# Mutation review of a nanobody against a Demequina thioredoxin family protein

The target was a thioredoxin family protein from Demequina.

Target sequence: MAPRVSLLVRAGCHLCADARALVEQECATADVDWREVDVDAHERLAERFGDEVPVVIVDQQVVGFWRIDPARLRAALQAGPGSVHA

Starting nanobody (VHH), numbered sequentially along the chain: QVQLQESGGGLVQAGGSLKLSCTASGLISRIQDMGWFRQIARKKREFVASISRSGSETNYLDSVKGRFIISRDDAKNTLYLQMNSLKPEDTAVYYCAAEVAVTDGGRPYMEAYWGQGTQVTVSS

Backbone model:
Amino acid sequence: MAPRVSLLVRAGCHLCADARALVEQECATADVDWREVDVDAHERLAERFGDEVPVVIVDQQVVGFWRIDPARLRAALQAGPGSVHA
Amino acid sequence: QVQLQESGGGLVQAGGSLKLSCTASGLISRIQDMGWFRQIARKKREFVASISRSGSETNYLDSVKGRFIISRDDAKNTLYLQMNSLKPEDTAVYYCAAEVAVTDGGRPYMEAYWGQGTQVTVSS
């Protein structure tokens, strides 16, 4: 099963180390798996996101770019992977 | 949905100052964080500075810390970058960027919007 969280990065990206630390911390707290993806290993990702890294994606939705808002990431992790019905 | 237009670039001698502006228009209520990036010819864009929607959180590239000041004026829908103590290595095209919340009938997600850039040239 693919992780709920993907952190998109690129070599030489100034902000990517900070984003990695944040994603690692927040995912550990939420007990959620995550993966790091090098956009340059995937032609479509490089074309779409290469100039916008780091990018955090949760449940196939972009949560943020560059400096990732911790509160927004937490909210996305707590919302769960799909729709919620009563 | 959001348009960004930079201004204030130009030629300046080393040690000088410039103030860049970026005016936002369109669906501006959806703008969240904003920032400045720069691109030296034939290189990838690099992060320079960012500011949160409230203005309370800022982040800077280490090499510009203490020299550059990012700010935003929500009443004018304008982002600023005050650049002091400029060095020749600051020569680049500077781009304004906005993180924009988008709703398409489901959970909100973010998109990035970019200006067209303004040239800053610092002569030695």

All structures and binding outcomes described here were computed rather than measured.

## p.Arg107His + p.Glu111Val

Against the target, this variant was predicted to perform far worse than the starting design, which remained the reference (the best design so far). In the binder's CDR3, Arg107 had formed a salt bridge with target Asp59, while Glu111 had only grazed target Phe65. The variant could not be placed reliably on the target, and the loss could not be assigned to either mutation alone.

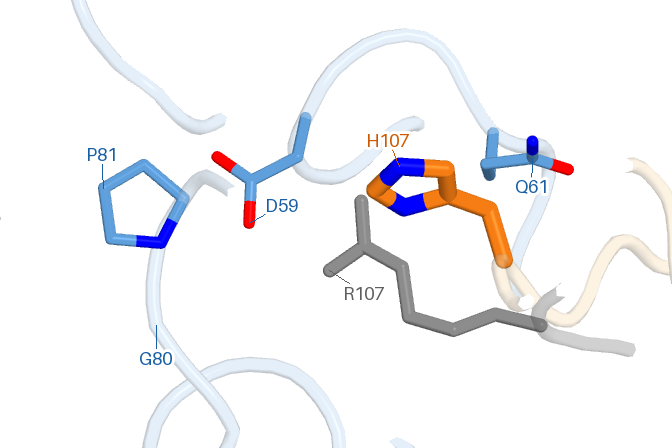
p.Arg107His, laid onto the earlier design's pose near target Asp59 and Gln61, with the old side chain gray, the new one orange and target residues blue. Only one of the repeated predictions is pictured each time, with dashes for its possible hydrogen bonds; a bond that most other predictions lack is treated as absent in the text.

## p.Glu111Leu

When placed in the reference, p.Glu111Leu shifted predicted binding very unfavorably and was dropped. No dependable binding mode emerged, a loss that the glutamate's faint contact with target Phe65 did not explain. Both variants with a hydrophobic residue here had fared badly, so Glu111 may have supported the shape or solvation of CDR3.

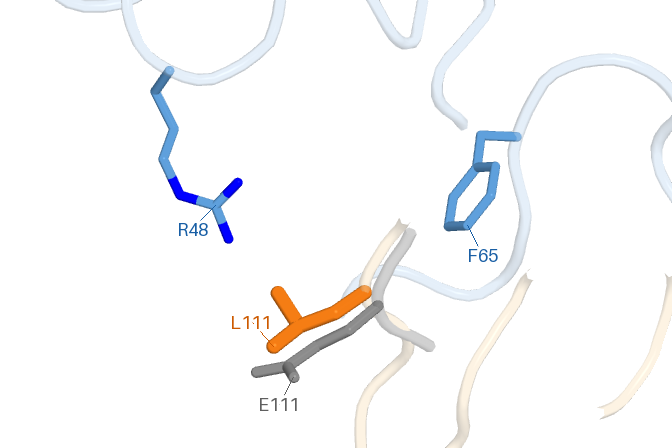
p.Glu111Leu beside target Arg48 and Phe65.

## p.Asn59Tyr + p.Pro108Val

Engineered into the reference, these mutations tightened predicted binding, and both were carried forward. In CDR2, Asn59 had scarcely reached target Asp18 and Arg67, whereas Tyr59 lay against Arg67 and hydrogen-bonded to it. Tyrosine suits an arginine neighbor because it offers both an aromatic face and a hydroxyl. Binder position 108 in CDR3 had no consistent target contact before or after, although removing proline could have altered the loop, so the credit remained undivided.

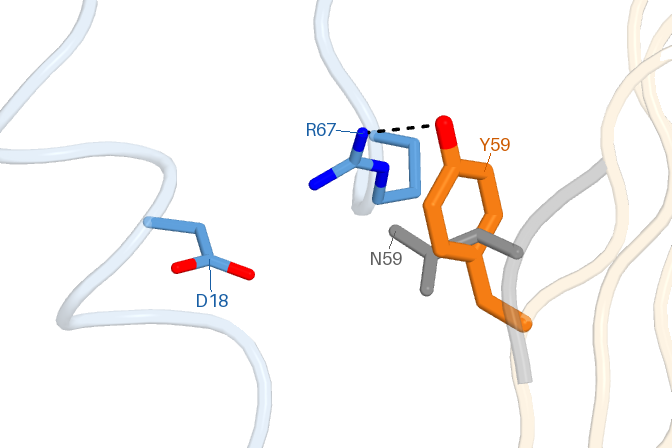
p.Asn59Tyr beside target Asp18 and Arg67.

## p.Arg107Tyr

The p.Arg107Tyr variant showed poorer predicted binding and was set aside. In the updated reference, binder Arg107 only brushed target Gln61, and its earlier salt bridge was absent. The tyrosine rested on Val84 near the target's C-terminus, a contact that apparently did not make up for losing the arginine.

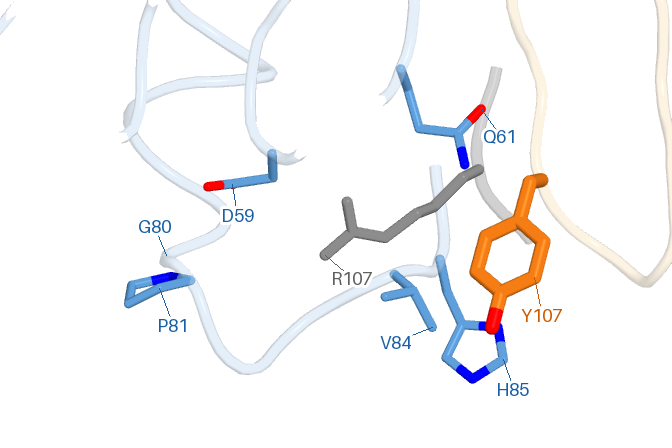
p.Arg107Tyr with target Asp59, Gln61, Val84 and His85.

## p.Arg107Glu

Against the target, the p.Arg107Glu variant was predicted to perform worse than the reference, so Arg107 stayed. Glutamate turned a marginal contact with target Gln61 into a hydrogen bond, which left the decline unexplained by direct contacts. Every replacement tried here removed a positive charge, and a longer-range attraction to target Asp59 may have mattered.

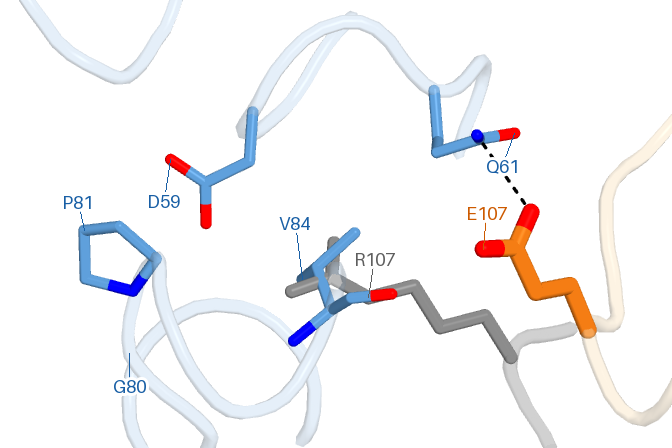
p.Arg107Glu with target Asp59, Gln61 and Val84.

## p.Tyr59Arg

Placed in the reference, p.Tyr59Arg left predicted binding about where it was, and Tyr59 was retained. The new CDR2 arginine still packed against target Arg67, but exchanged the hydrogen bond to that residue for a salt bridge with target Asp18. The gain and loss plausibly cancelled.

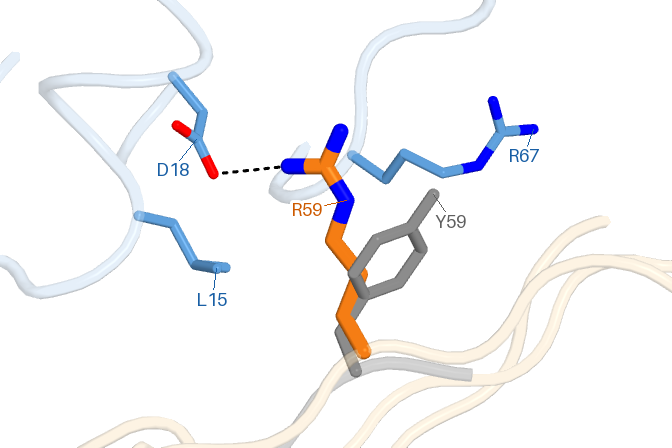
p.Tyr59Arg among target Leu15, Asp18 and Arg67.

## p.Met110Glu

Engineered into the reference, p.Met110Glu greatly loosened predicted binding and was rejected. Met110 in CDR3 had made a backbone-to-backbone hydrogen bond with target Val62 and nestled against target Val63, Gly64, Phe65 and Arg72. With glutamate, the binder had no trustworthy placement. Burying a carboxylate on this largely nonpolar strand probably cost more than the nearby arginine could repay.

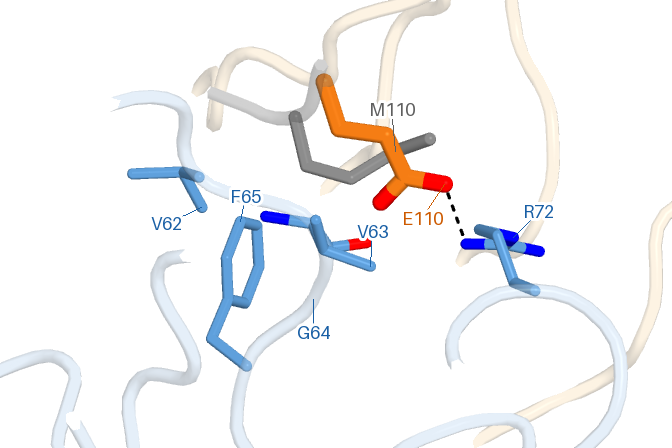
p.Met110Glu with target Val62, Val63, Gly64, Phe65 and Arg72.

## p.Ala97Asn

The p.Ala97Asn variant showed much poorer predicted binding and was not kept. Ala97, at the base of CDR3, had sat against target Trp66, and the variant gave no convincing complex. A methyl group can fit closely against an indole ring, whereas the larger, polar asparagine may have lacked both room and hydrogen-bond partners.

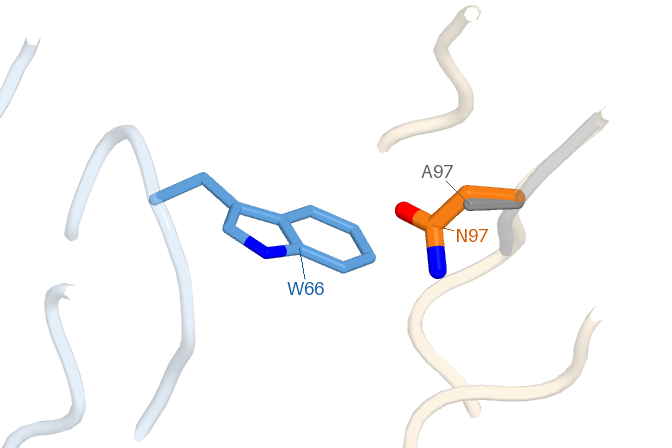
p.Ala97Asn, laid onto the earlier design's pose, beside target Trp66.

## p.Gln32Asn + p.Ser50Arg

Against the target, this variant was predicted to perform far worse than the reference, and neither mutation was retained. Gln32 in CDR1 had lightly touched target Arg72, as Ser50 in CDR2 had touched target Arg67. The variant's binding mode was uncertain. A bulky cation beside Arg67 could have caused crowding and repulsion, but neither mutation was tested alone.

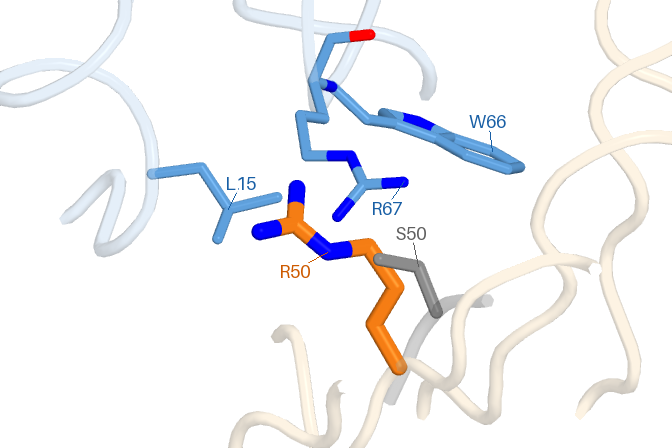
p.Ser50Arg with target Leu15, Trp66 and Arg67.

## p.Ala112His

When placed in the reference, p.Ala112His shifted predicted binding unfavorably and was discarded. Ala112 in CDR3 had fitted among target Glu52, Phe65 and Trp66. The histidine variant could not be positioned with confidence, possibly because an imidazole ring was too large for that space.

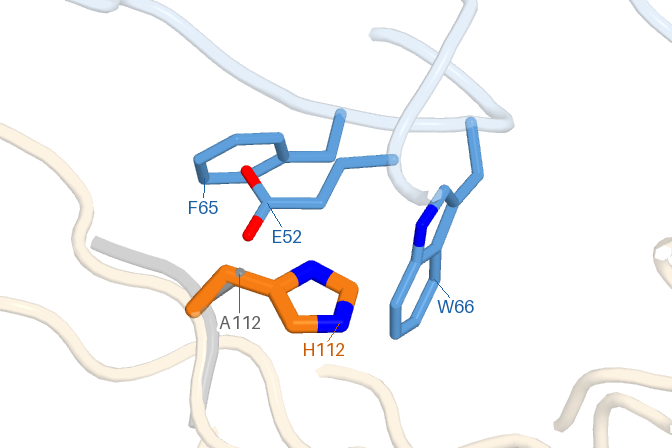
p.Ala112His among target Glu52, Phe65 and Trp66.

## p.Val108Tyr

Engineered into the reference, p.Val108Tyr tightened predicted binding, and this variant became the new reference. Val108 in CDR3 had made no lasting contact with the target, while tyrosine reached the target's last two residues, His85 and Ala86. The larger ring probably added packing at the edge of the interface, though chain ends are often mobile and these partners deserved caution.

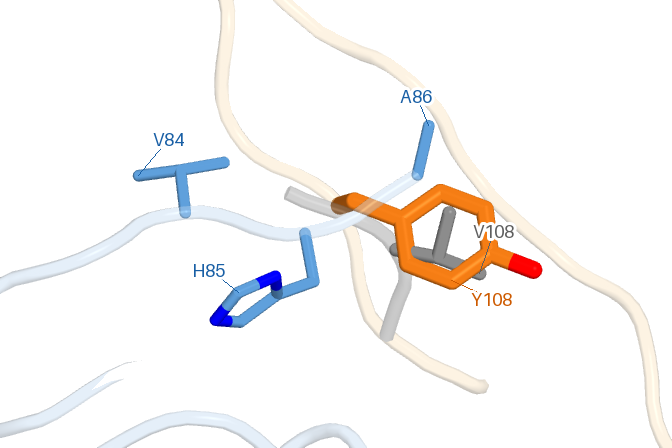
p.Val108Tyr with target Val84, His85 and Ala86.

## p.Gln32Glu

The p.Gln32Glu variant showed poorer predicted binding, so CDR1 kept Gln32. Both side chains only skimmed target Arg72, and the added negative charge produced no salt bridge. The contacts did not account for the decline.

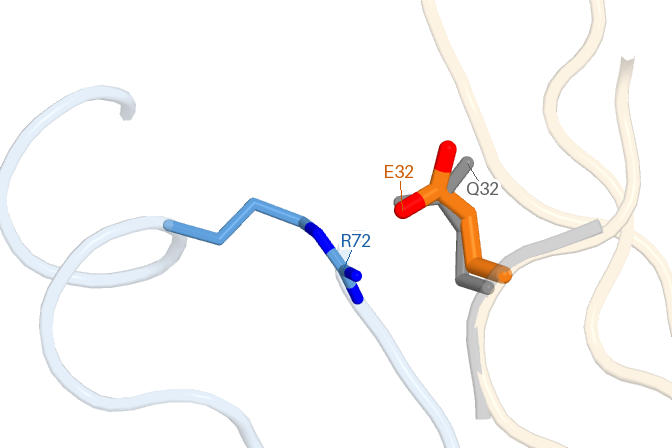
p.Gln32Glu beside target Arg72.

## p.Ala112Glu

Against the target, the p.Ala112Glu variant was predicted to perform far worse than the reference and was dropped. The alanine's packing against target Glu52, Phe65 and Trp66 gave way to an unreliable complex. As with histidine, size was a likely problem, perhaps compounded here by burying a negative charge next to Glu52.

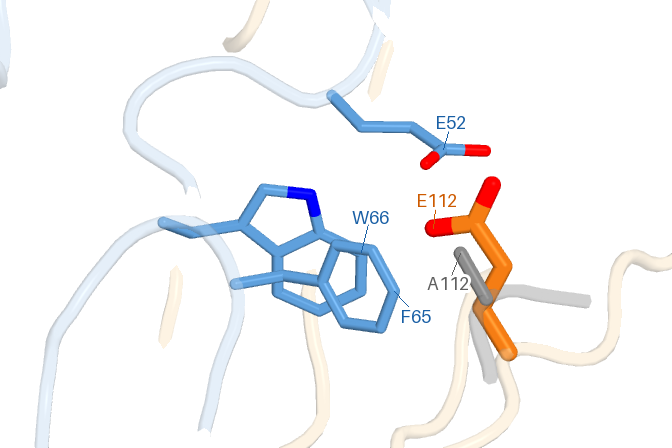
p.Ala112Glu among target Glu52, Phe65 and Trp66.

## p.Asp33Glu

Placed in the reference, p.Asp33Glu shifted predicted binding favorably and was carried forward. Asp33 in CDR1 had hardly reached target Arg67, whereas glutamate packed against both that residue and target Trp66. Since the charge was unchanged, the gain probably came from the reach of one extra methylene group.

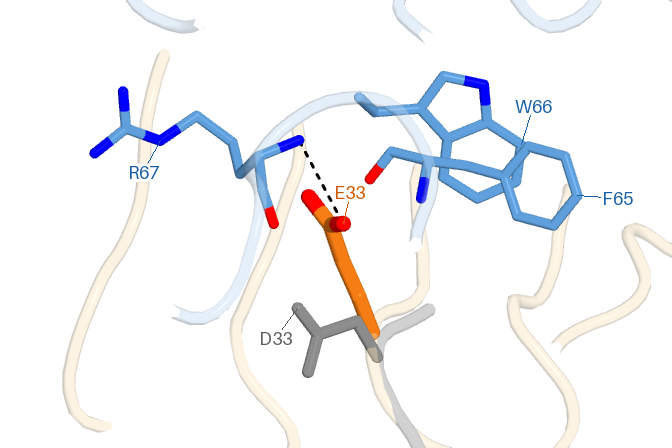
p.Asp33Glu with target Phe65, Trp66 and Arg67.

## p.Tyr109Leu

Engineered into the reference, p.Tyr109Leu loosened predicted binding and was not adopted. Tyr109 in CDR3 had made only glancing contact with target Gln61 and Val62. Leucine packed against Gln61, and binder Tyr108 gained a contact with target Ala76, so lost contacts did not readily explain the result. The ring of Tyr109 may instead have helped to organize the loop.

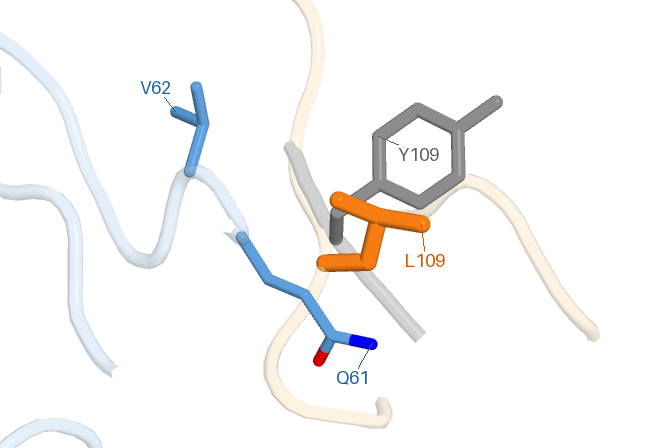
p.Tyr109Leu beside target Gln61 and Val62.

## p.Glu99Tyr + p.Ala112Lys

This variant showed much poorer predicted binding, and the reference stood. In CDR3, Glu99 had packed against target Phe65, hydrogen-bonded to its backbone and formed a salt bridge with target Arg72. Tyrosine removed that charge, while lysine put a long side chain where binder Ala112 had met target Glu52, Phe65 and Trp66. No credible pose remained. Either mutation could have been responsible, so the importance of Glu99 was not isolated.

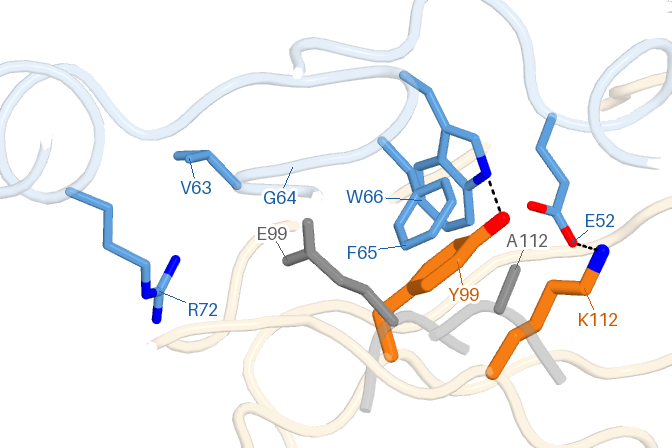
p.Glu99Tyr + p.Ala112Lys with target Glu52, Phe65, Trp66 and Arg72.

## p.Tyr109Arg + p.Met110Arg

Against the target, this variant was predicted to perform far worse than the reference and was rejected. In CDR3, Arg110 kept the methionine's backbone hydrogen bond to target Val62 and its packing with Val63, Phe65 and Arg72. However, it lost the contact with target Gly64 and brought a positive charge close to Arg72.

Binder Arg109 leaned on target Gln61, which the tyrosine had only grazed, and binder Tyr108 gained contacts with target Ala75 and Ala76. Repulsion at Arg110 was a plausible cause of the loss, but removing Tyr109 may also have contributed.

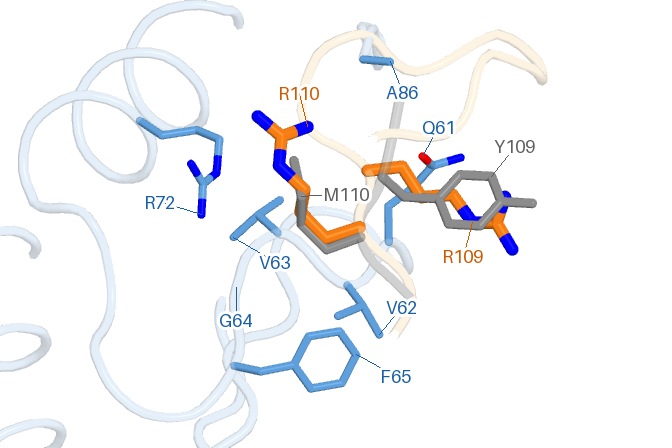
p.Tyr109Arg + p.Met110Arg with target Gln61 through Phe65 and Arg72.

## p.Tyr59Asn

When placed in the reference, p.Tyr59Asn shifted predicted binding unfavorably, so Tyr59 stayed. Restoring the original CDR2 residue reduced the packing against target Arg67 to a light touch. This reversion isolated a benefit of tyrosine, which had entered alongside another mutation. Since arginine had served about equally well, the position seemed to reward a side chain long enough to lie against Arg67.

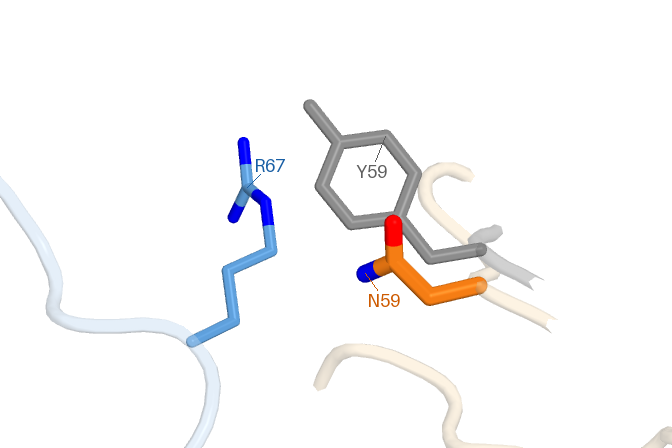
p.Tyr59Asn beside target Arg67.

## p.Glu33Gln

Engineered into the reference, p.Glu33Gln tightened predicted binding and was kept. Glu33 in CDR1 had packed against target Trp66 and Arg67. Glutamine retained the Trp66 contact and hydrogen-bonded to the backbone of target Phe65 and Arg67, while binder Glu99 gained packing against Trp66. Glutamine has the reach of glutamate, but its amide can also donate hydrogen bonds and is cheaper to bury, which probably suited this stretch of backbone.

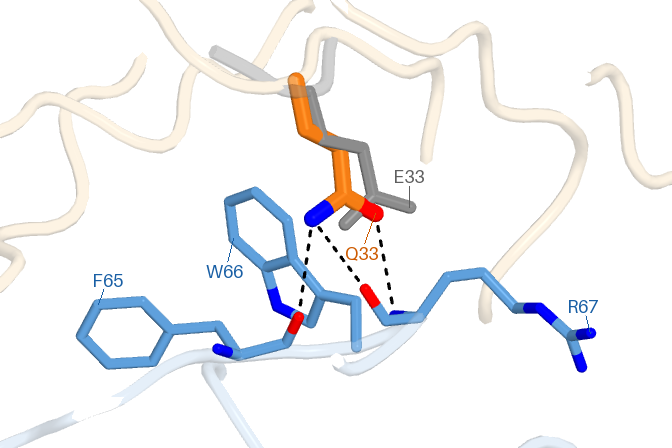
p.Glu33Gln with target Phe65, Trp66 and Arg67.

## The final design: p.Asp33Gln + p.Asn59Tyr + p.Pro108Tyr

The last reference was the best design overall. It was predicted to bind far better than the starting nanobody, and its interface was modelled with confidence.

Final sequence: QVQLQESGGGLVQAGGSLKLSCTASGLISRIQQMGWFRQIARKKREFVASISRSGSETYYLDSVKGRFIISRDDAKNTLYLQMNSLKPEDTAVYYCAAEVAVTDGGRYYMEAYWGQGTQVTVSS

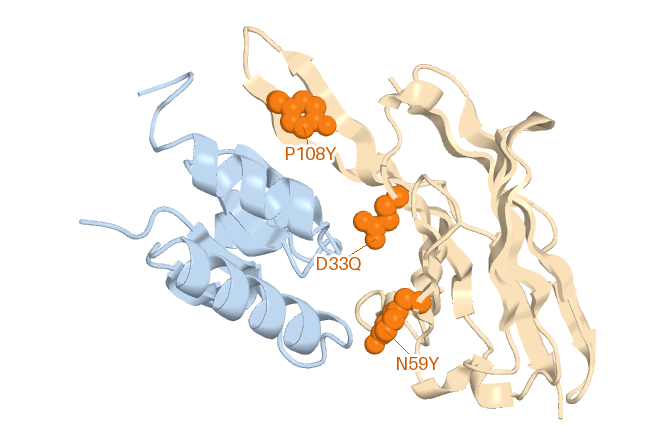
The whole final complex, with the target pale blue, the binder pale orange and the side chains that differ from the start as orange spheres.

## What the predictions favored

The modelled interface centered on the target segment from Gln61 to Arg67, together with Arg72. Target Trp66 was surrounded by binder Gln33, Phe37, Ala97, Glu99, Ala112 and Trp114. Here the predictions favored small side chains at binder positions 97 and 112, and a long, neutral amide at 33. Along the target strand they favored the flexible, nonpolar binder Met110. Binder Glu99 linked the backbone of target Phe65 with Arg72 and appeared worth keeping, although it was never mutated alone.

Toward the edges, the predictions favored tyrosine or arginine at binder position 59, against target Arg67, and tyrosine at 108. The partners of Tyr108 varied between models, and in the final one it made only a backbone hydrogen bond to target Gln61, so the source of its benefit remained uncertain. Binder Gln32, Arg107, Tyr109 and Glu111 each outperformed the replacements tried, despite modest contacts.

The binder's framework also contributed contacts, none tested by mutation. Lys44 formed a salt bridge with target Asp40 while lying close to the like-charged target Arg10. Binder Glu46 and Leu61 met target His14, binder Phe47 met target Leu15, and binder Arg45 and Trp114 met target Asp51, with Trp114 also hydrogen-bonding to target Glu52.

The predictions argued against larger polar or charged residues at binder positions 97 and 112, either charge at 110, aliphatic residues at 111 and, less certainly, arginine at 50. An added contact or a nearby opposite charge was not enough by itself. The predicted gains came from extending reach and matching hydrogen-bond chemistry around an unchanged core.